# Interface changes in a nanobody designed against a helix-turn-helix protein

The nanobody covers a helical surface on a helix-turn-helix DNA binding domain protein from unclassified Caudoviricetes. This surface is rich in glutamate, with arginine, histidine and small nonpolar patches among the acidic side chains. Every structure and binding effect described here is predicted by computation, not measured.

Target sequence: MSVGRTRTPHRDALEKAVRYAEEAEHCDAAQQYEDRDVRLRFAQVWGTIALASRPTGPEGSGVATPRPRKTITE

Starting nanobody (VHH): EVQLVESGGGVVQPGGSLRLSCAASGFTISDYSMYWYRQAAGIERELIASIFSGDRTYYVDSVKGRFTISRDNSENTMYLQMNSLRAEDTGLYYCTARHRLAFIRGNLDPYRYWGQGTLVTVSS

The two are predicted to dock like this:
């Protein structure tokens, strides 16, 4: 069994989730709350896609997994 | 004691450049989201640039392409490189920091700190 490397779709989805979360923090600092909430929703969507695209091999063999940012829950 | 100290402001002609510094003490900037704001006379303080723990940066449209926010975690200092300065960039420039988890865990680590500001004057 091999430790799965991050797949290209997994890394792409994770990168998008992080970018949307950072945009949301920028919007929050600018008091643009509607724009913030939209970006948090997209961050959650891309975080879910990243989780779904993880390799199914053994976990815990040294593969670091970024944690998704918390999102606003409705 | 937590402090943020802005420096590097001054008088410059239109089209000129300035580099602002925000030196932090009492906390490690790598754990914080950091921001530059500016305030012109008679106007509310406005966000102009943001930098996050991964050094990802964001800008408001009025400064995009002219200003660059950065930081050096080993010097515990954030910077704002301002190029192609215009008269409307005149104002008092502040840095601020907010713990990166405060957005998510506001009641656990709700830190936000402000500097005293550094004056930038763009005049012919």
């Amino acid at each position: 069994m091999s430790v799965g490397r991050t797949r290209t779709p997994h890394r792409d989805a994770l990168e998008k989730a992080v970018r949307y979360a950072e945009e949301a923090e920028h919007c929050d600092a600018a008091q643009q709350y509607e724009d913030r909430d939209v970006r948090l929703r997209f961050a959650q969507v891309w975080g879910t896609i990243a989780l779904a695209s993880r390799p199914t091999g053994p976990e815990g063999s040294g593969v670091a997994t970024p944690r998704p940012r918390k999102t606003i829950t409705e | 004691e937590v402090q943020l100290v802005e420096s590097g402001g001054g008088v410059v002609q239109p089209g000129g450049s300035l580099r602002l510094s925000c030196a932090a003490s009492g906390f490690t900037i790598s754990d914080y989201s950091m921001y530059w704001y500016r305030q012109a006379a008679g106007i509310e303080r406005e966000l102009i640039a943001s930098i996050f723990s991964g050094d990802r940066t964001y800008y408001v449209d009025s400064v995009k392409g002219r200003f660059t926010i950065s930081r050096d975690n080993s010097e515990n200092t954030m910077y704002l490189q301002m190029n192609s300065l215009r008269a409307e960039d005149t104002g008092l420039y502040y840095c601020t920091a907010r713990h990166r988890l405060a957005f998510i865990r506001g009641n656990l680590d709700p830190y936000r700190y402000w500097g005293q500001g550094t004056l930038v004057t763009v005049s012919s």

Numbering is sequential along each chain rather than by an antibody scheme, and residues belong to the binder unless identified as the target's. At the start, S50, F52, R56 and Y58 of CDR2 cover the target helix between R19 and H26. Y35 of CDR1 and framework L47 lie near target A29, and F103 of CDR3 touches target E25, D28, R36 and L40. Each trial is compared with the current lead, initially this starting design.

## CDR2 and neighboring loops on the target helix

Trial 1, R56L, is predicted to impair binding. R56 lies against target R19, despite their like charges, and forms a salt bridge with target E22. Leucine removes the repulsion but also the bridge, which may matter more. The variant has no reliable pose.

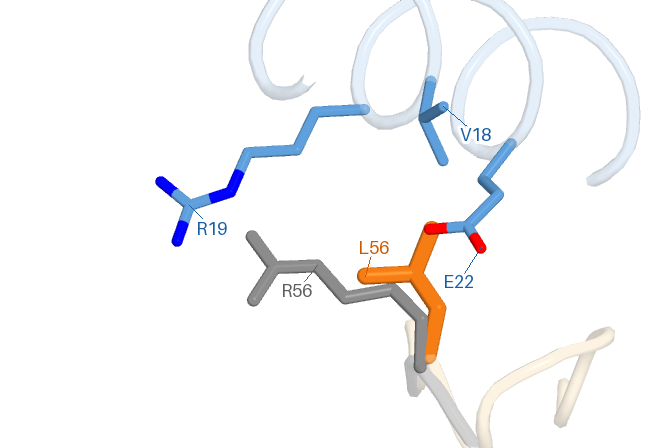
R56L is overlaid on the earlier pose near target V18, R19 and E22, with the old side chain gray, the new one orange and target residues blue. The close-ups each come from a single predicted structure, whose polar contacts are dashed; the text follows the consensus of the predictions, so the two can differ.

In trial 2, S50N is disfavored by the calculation. The small serine rests against target H26 and hydrogen-bonds to it. Asparagine is also polar, but may be too long to keep that geometry; its own contacts are uncertain.

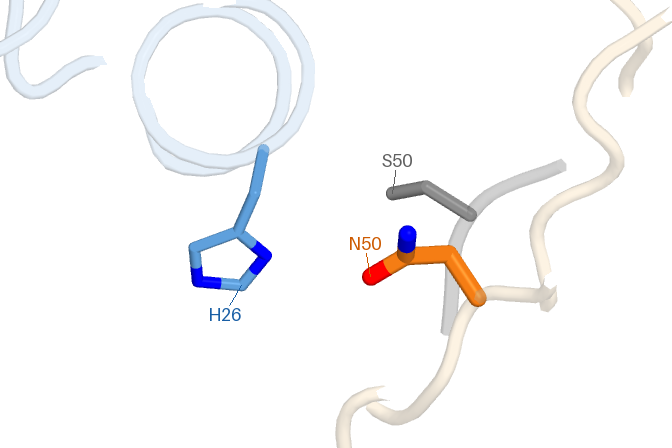
S50N is shown beside target H26.

For S50K, in trial 3, the predicted effect is negative. A long, charged side chain replaces the serine at target H26, and no dependable pose emerges. Both replacements suggest that space here is limited.

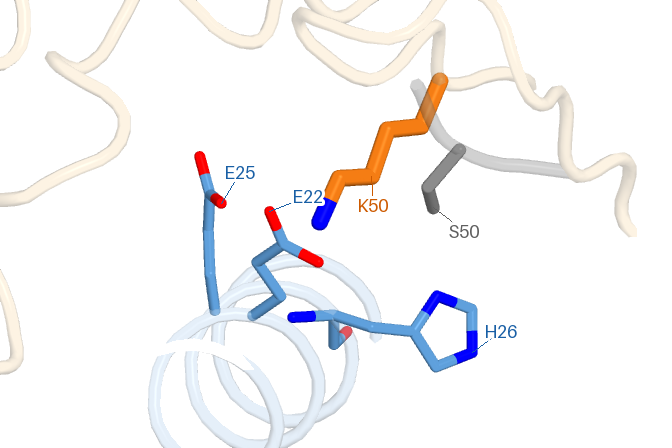
S50K is shown with target E22, E25 and H26.

Trial 4, F52N+R100Y+I104Y, is predicted to diminish binding. The F52 ring covers target E22, E25 and H26, whereas CDR3 residues R100 and I104 have no consistent partner. Losing the ring is a plausible cause, but the changes are not separated and the variant cannot be placed reliably.

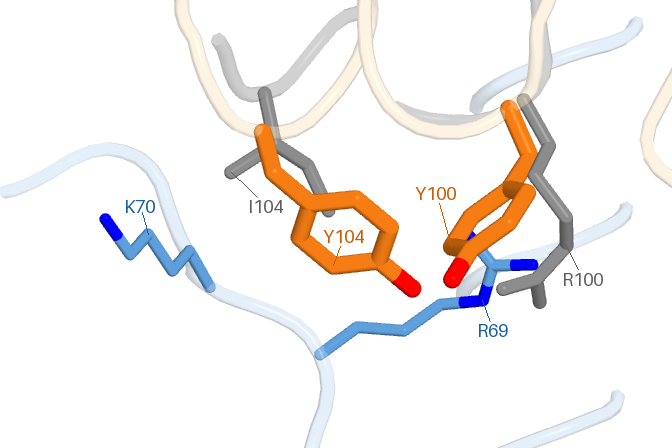
I104Y and R100Y are overlaid on the earlier pose with target R69 and K70.

In trial 5, G54D is predicted to improve binding and becomes the current lead. Glycine makes no lasting contact, while aspartate forms a salt bridge with target R19, apparently outweighing the nearby like charge of target E22. The pose shifts: S33 and the S53 backbone gain hydrogen bonds to target E22, and F52 trades target E25 for E23. The benefit may come partly from this reseating.

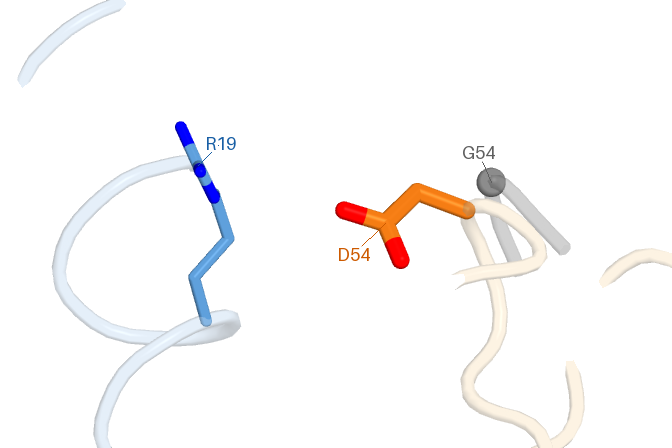
G54D is shown with target R19, with the old binder overlaid on the new pose.

## Polar contacts around target E15, E22 and E23

Trial 6, R56E, is strongly disfavored by the calculation. In the current lead, R56 touches target R19 and forms salt bridges with target E22 and E23. The variant's pose is unresolved, but glutamate would be expected to turn these attractions into repulsion.

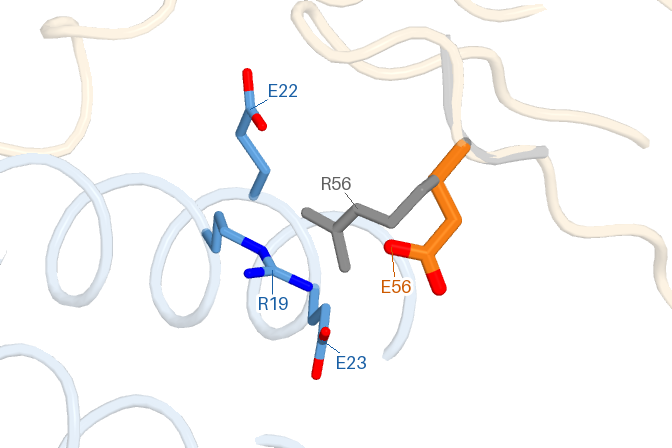
R56E is overlaid on the earlier pose with target R19, E22 and E23.

R100Y, tested alone in trial 7, has a large negative predicted effect. In the shifted pose, R100 pairs with target E15 and leans on target V18. Tyrosine could offer nonpolar contact but no positive charge, which may explain why no convincing pose is found.

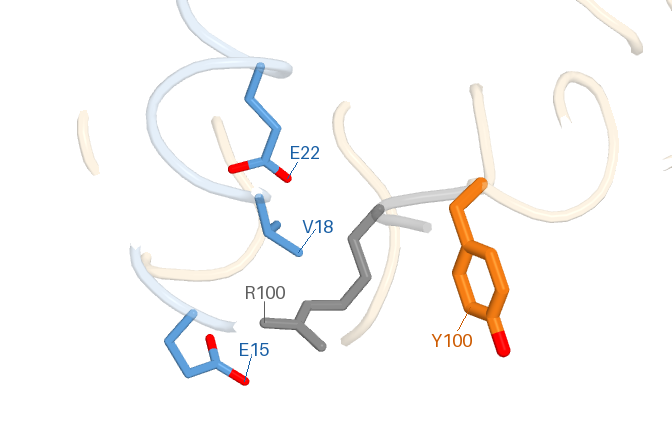
R100Y is overlaid on the earlier pose with target E15, V18 and E22.

In trial 8, R100E is predicted to impair binding severely. An acid replaces the arginine paired with target E15, and the binder's placement becomes uncertain. Together with the tyrosine result, this points to a need for positive charge here.

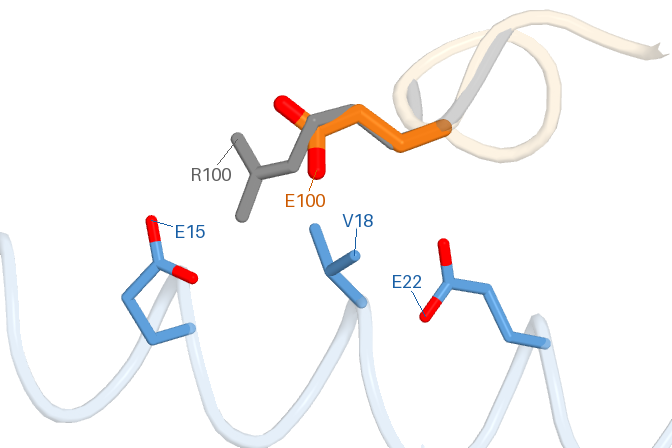
R100E appears on the earlier pose beside target E15, V18 and E22.

Trial 9, R56Y, is predicted to diminish binding sharply. Tyrosine offers a ring and a hydroxyl but cannot reproduce the salt bridges to target E22 and E23. No trustworthy pose results, and bulk with hydrogen-bonding ability seems a poor substitute for arginine.

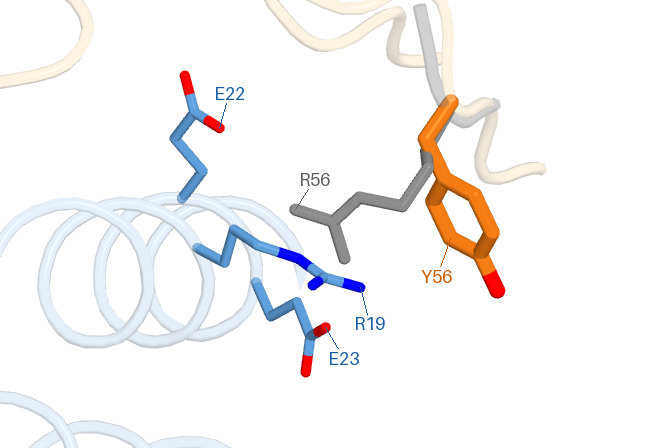
R56Y appears on the earlier pose beside target R19, E22 and E23.

For S33Y, in trial 10, the predicted effect is strongly negative. This CDR1 serine hydrogen-bonds to target E22. Tyrosine carries its hydroxyl much farther out and probably crowds the helix, although its contacts cannot be assigned.

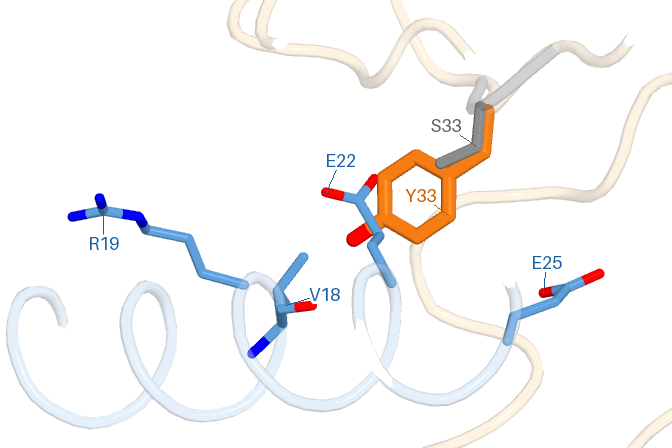
S33Y is overlaid on the earlier pose with target V18, R19, E22 and E25.

## Target E25, H26 and the adjoining surface

Trial 11, R112Y, is predicted to leave binding about the same, and the current lead is kept. R112 in CDR3 forms a salt bridge with target E25, whereas tyrosine has no persistent contact. This bridge appears dispensable, perhaps because Y35 and R98 also engage that glutamate.

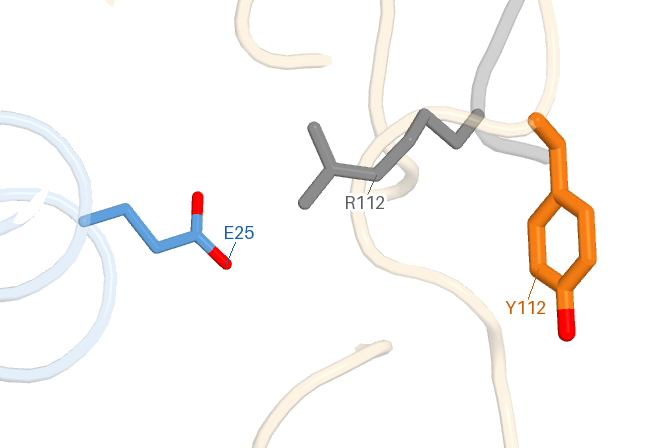
R112Y is shown with target E25.

In trial 12, Y35W+R98Y+R100S is heavily disfavored by the calculation. The changes replace Y35, which hydrogen-bonds to target E25, along with the arginines bridging to target E25 and E15. The new pose is unreliable. Losing R100 might suffice, given the earlier single changes, but the individual contributions are unknown.

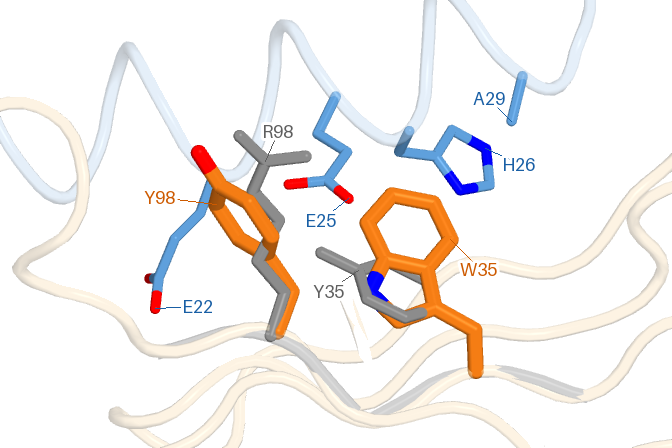
Y35W and R98Y are overlaid on the earlier pose with target E22, E25, H26 and A29.

Trial 13, F52Y+Y58R+N107R, is predicted to impair binding. F52 lies over target E22, E23 and H26, Y58 also touches that histidine, and N107 in CDR3 has no regular partner. Disturbed aromatic packing around the histidine could be responsible, though the variant yields no clear pose to support this.

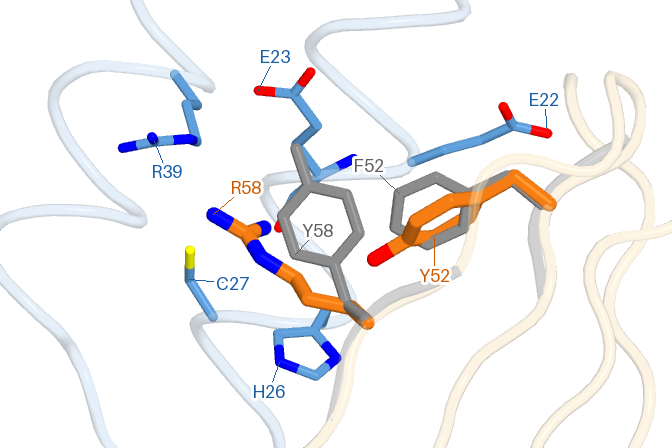
F52Y and Y58R are overlaid on the earlier pose near target E22, E23 and H26.

In trial 14, R98N+I104L+R105L is predicted to boost binding, and all three CDR3 changes are carried forward. N98 still touches target E25, with a hydrogen bond replacing the salt bridge. Where I104 only grazes target L14, L104 settles against target A17, A21 and A43, whose small methyl side chains suit a nonpolar partner. Position 105 makes no consistent contact before or after.

The pose also shifts, adding hydrogen bonds from R56 to the backbone of target R19 and from Y58 to target E23, and bringing F103 against target A24. Covering the alanine patch is an attractive explanation, but no single change can be credited.

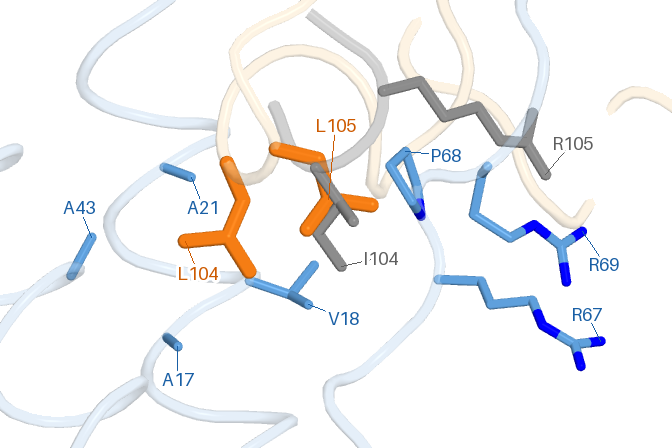
I104L and R105L are shown with target residues including A17, V18, A21 and A43, with the old binder overlaid on the new pose.

The predicted effect of F103L, in trial 15, is roughly neutral, so phenylalanine stays. Its ring spans target A24, E25, D28 and L40, while leucine contacts target A21 instead. Either nonpolar side chain seems acceptable.

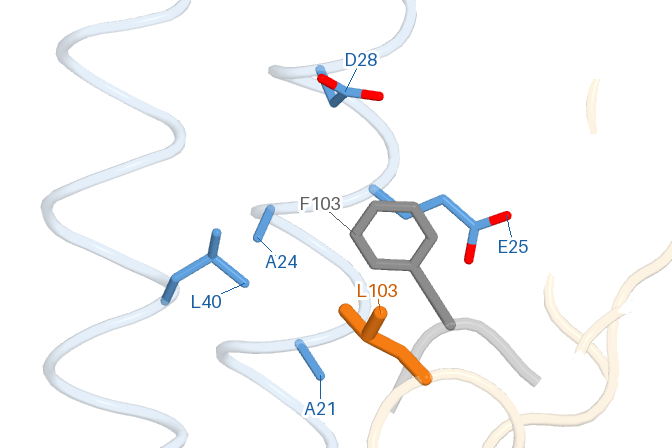
F103L is shown with target A21, A24, E25, D28 and L40.

## Loop positions beside the contact surface

Trial 16, H99E, is predicted to diminish binding greatly. Neither residue at this CDR3 position holds a contact with the target, so contacts do not explain the result. An altered loop shape or added negative charge near an acidic surface may contribute.

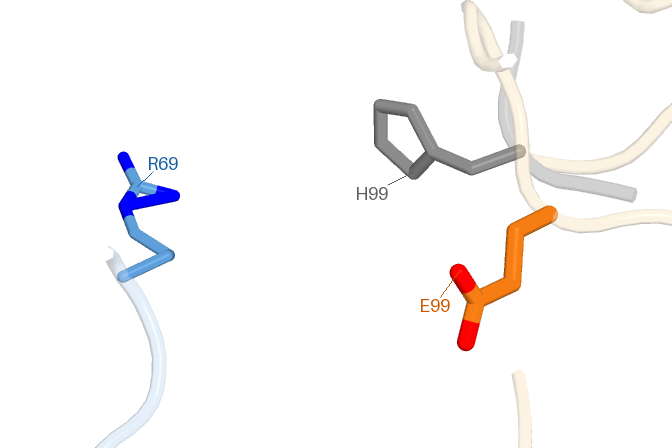
H99E is shown with target R69.

In trial 17, T57A is favored by the calculation and joins the current lead. Neither threonine nor alanine at this CDR2 position engages the target consistently, and neighboring R56 loses its salt bridge to target E22. The contacts leave the gain unexplained; an effect on loop conformation is possible.

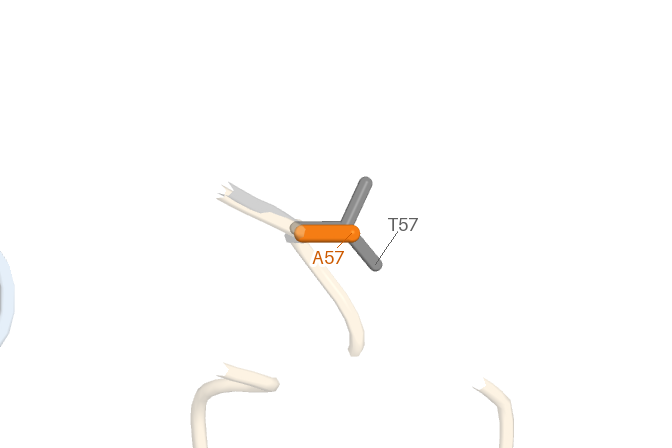
T57A is shown with no target residue near enough to draw.

## CDR2 and CDR1 contacts along the helix

R56W, in trial 18, has a strongly negative predicted effect. Tryptophan still touches target R19 but loses arginine's hydrogen bond to that residue's backbone and its salt bridge with target E23. The binder shifts, S33 loses its hydrogen bond to target E22, and F103 leaves target A24 and E25 for A21. All the replacements at position 56 suggest that arginine's charge and reach matter.

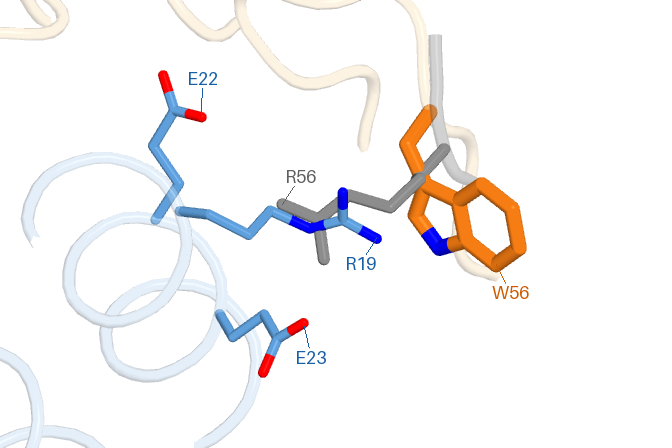
R56W is shown with target R19, E22 and E23.

Trial 19, Y35N, is predicted to impair binding substantially. Tyrosine lies against target E25 and hydrogen-bonds to it, whereas asparagine, probably too short, makes no stable contact. As the pose moves, R56 loses its bond to the backbone of target R19, L104 leaves target A43, and R112 loses its bridge to target E25. Y35 may therefore help seat the whole binder.

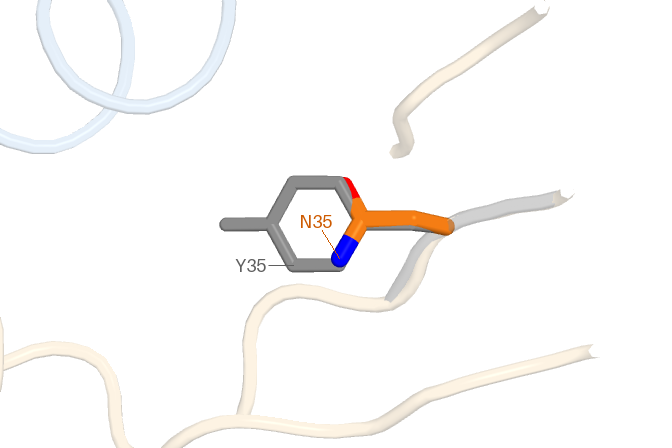
Y35N is shown with the old binder overlaid on the new pose and no target residue near enough to draw.

## The assembled interface

The best design is the lead from trial 17, carrying G54D+T57A+R98N+I104L+R105L. It is predicted to bind far better than the start, with moderate confidence in the modelled interface.

Final sequence: EVQLVESGGGVVQPGGSLRLSCAASGFTISDYSMYWYRQAAGIERELIASIFSDDRAYYVDSVKGRFTISRDNSENTMYLQMNSLRAEDTGLYYCTANHRLAFLLGNLDPYRYWGQGTLVTVSS

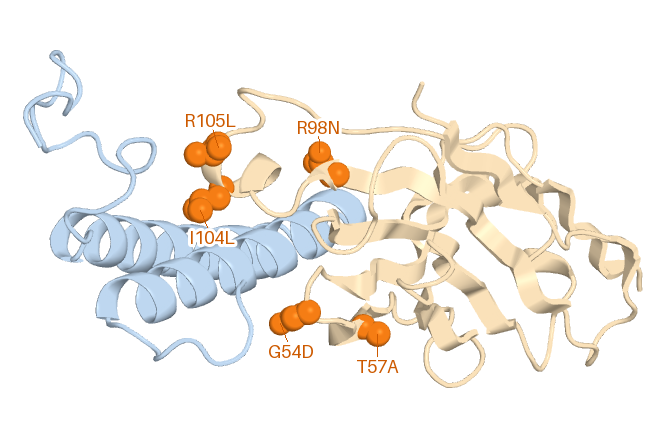
The final complex is shown with the target pale blue, the binder pale orange and side chains that differ from the start as orange spheres.

The predictions favor charges matched locally along the helix: R100 at target E15, R56 at target E23 and D54 at target R19. They favor small hydroxyl side chains at S33 and S50, facing target E22 and H26, and the longer reach of Y35 to target E25. Aromatic F52 and Y58 around target H26, polar N98 at target E25 and nonpolar L104 on the alanine patch complete the arrangement, although these are tested only in combinations. Position 103 tolerates leucine and position 112 tolerates tyrosine.

The calculations argue against replacing R56 or R100, enlarging S33 or S50, shortening Y35, or placing glutamate at position 99. On this acidic surface, the one favored addition of negative charge is the one that pairs with a target arginine.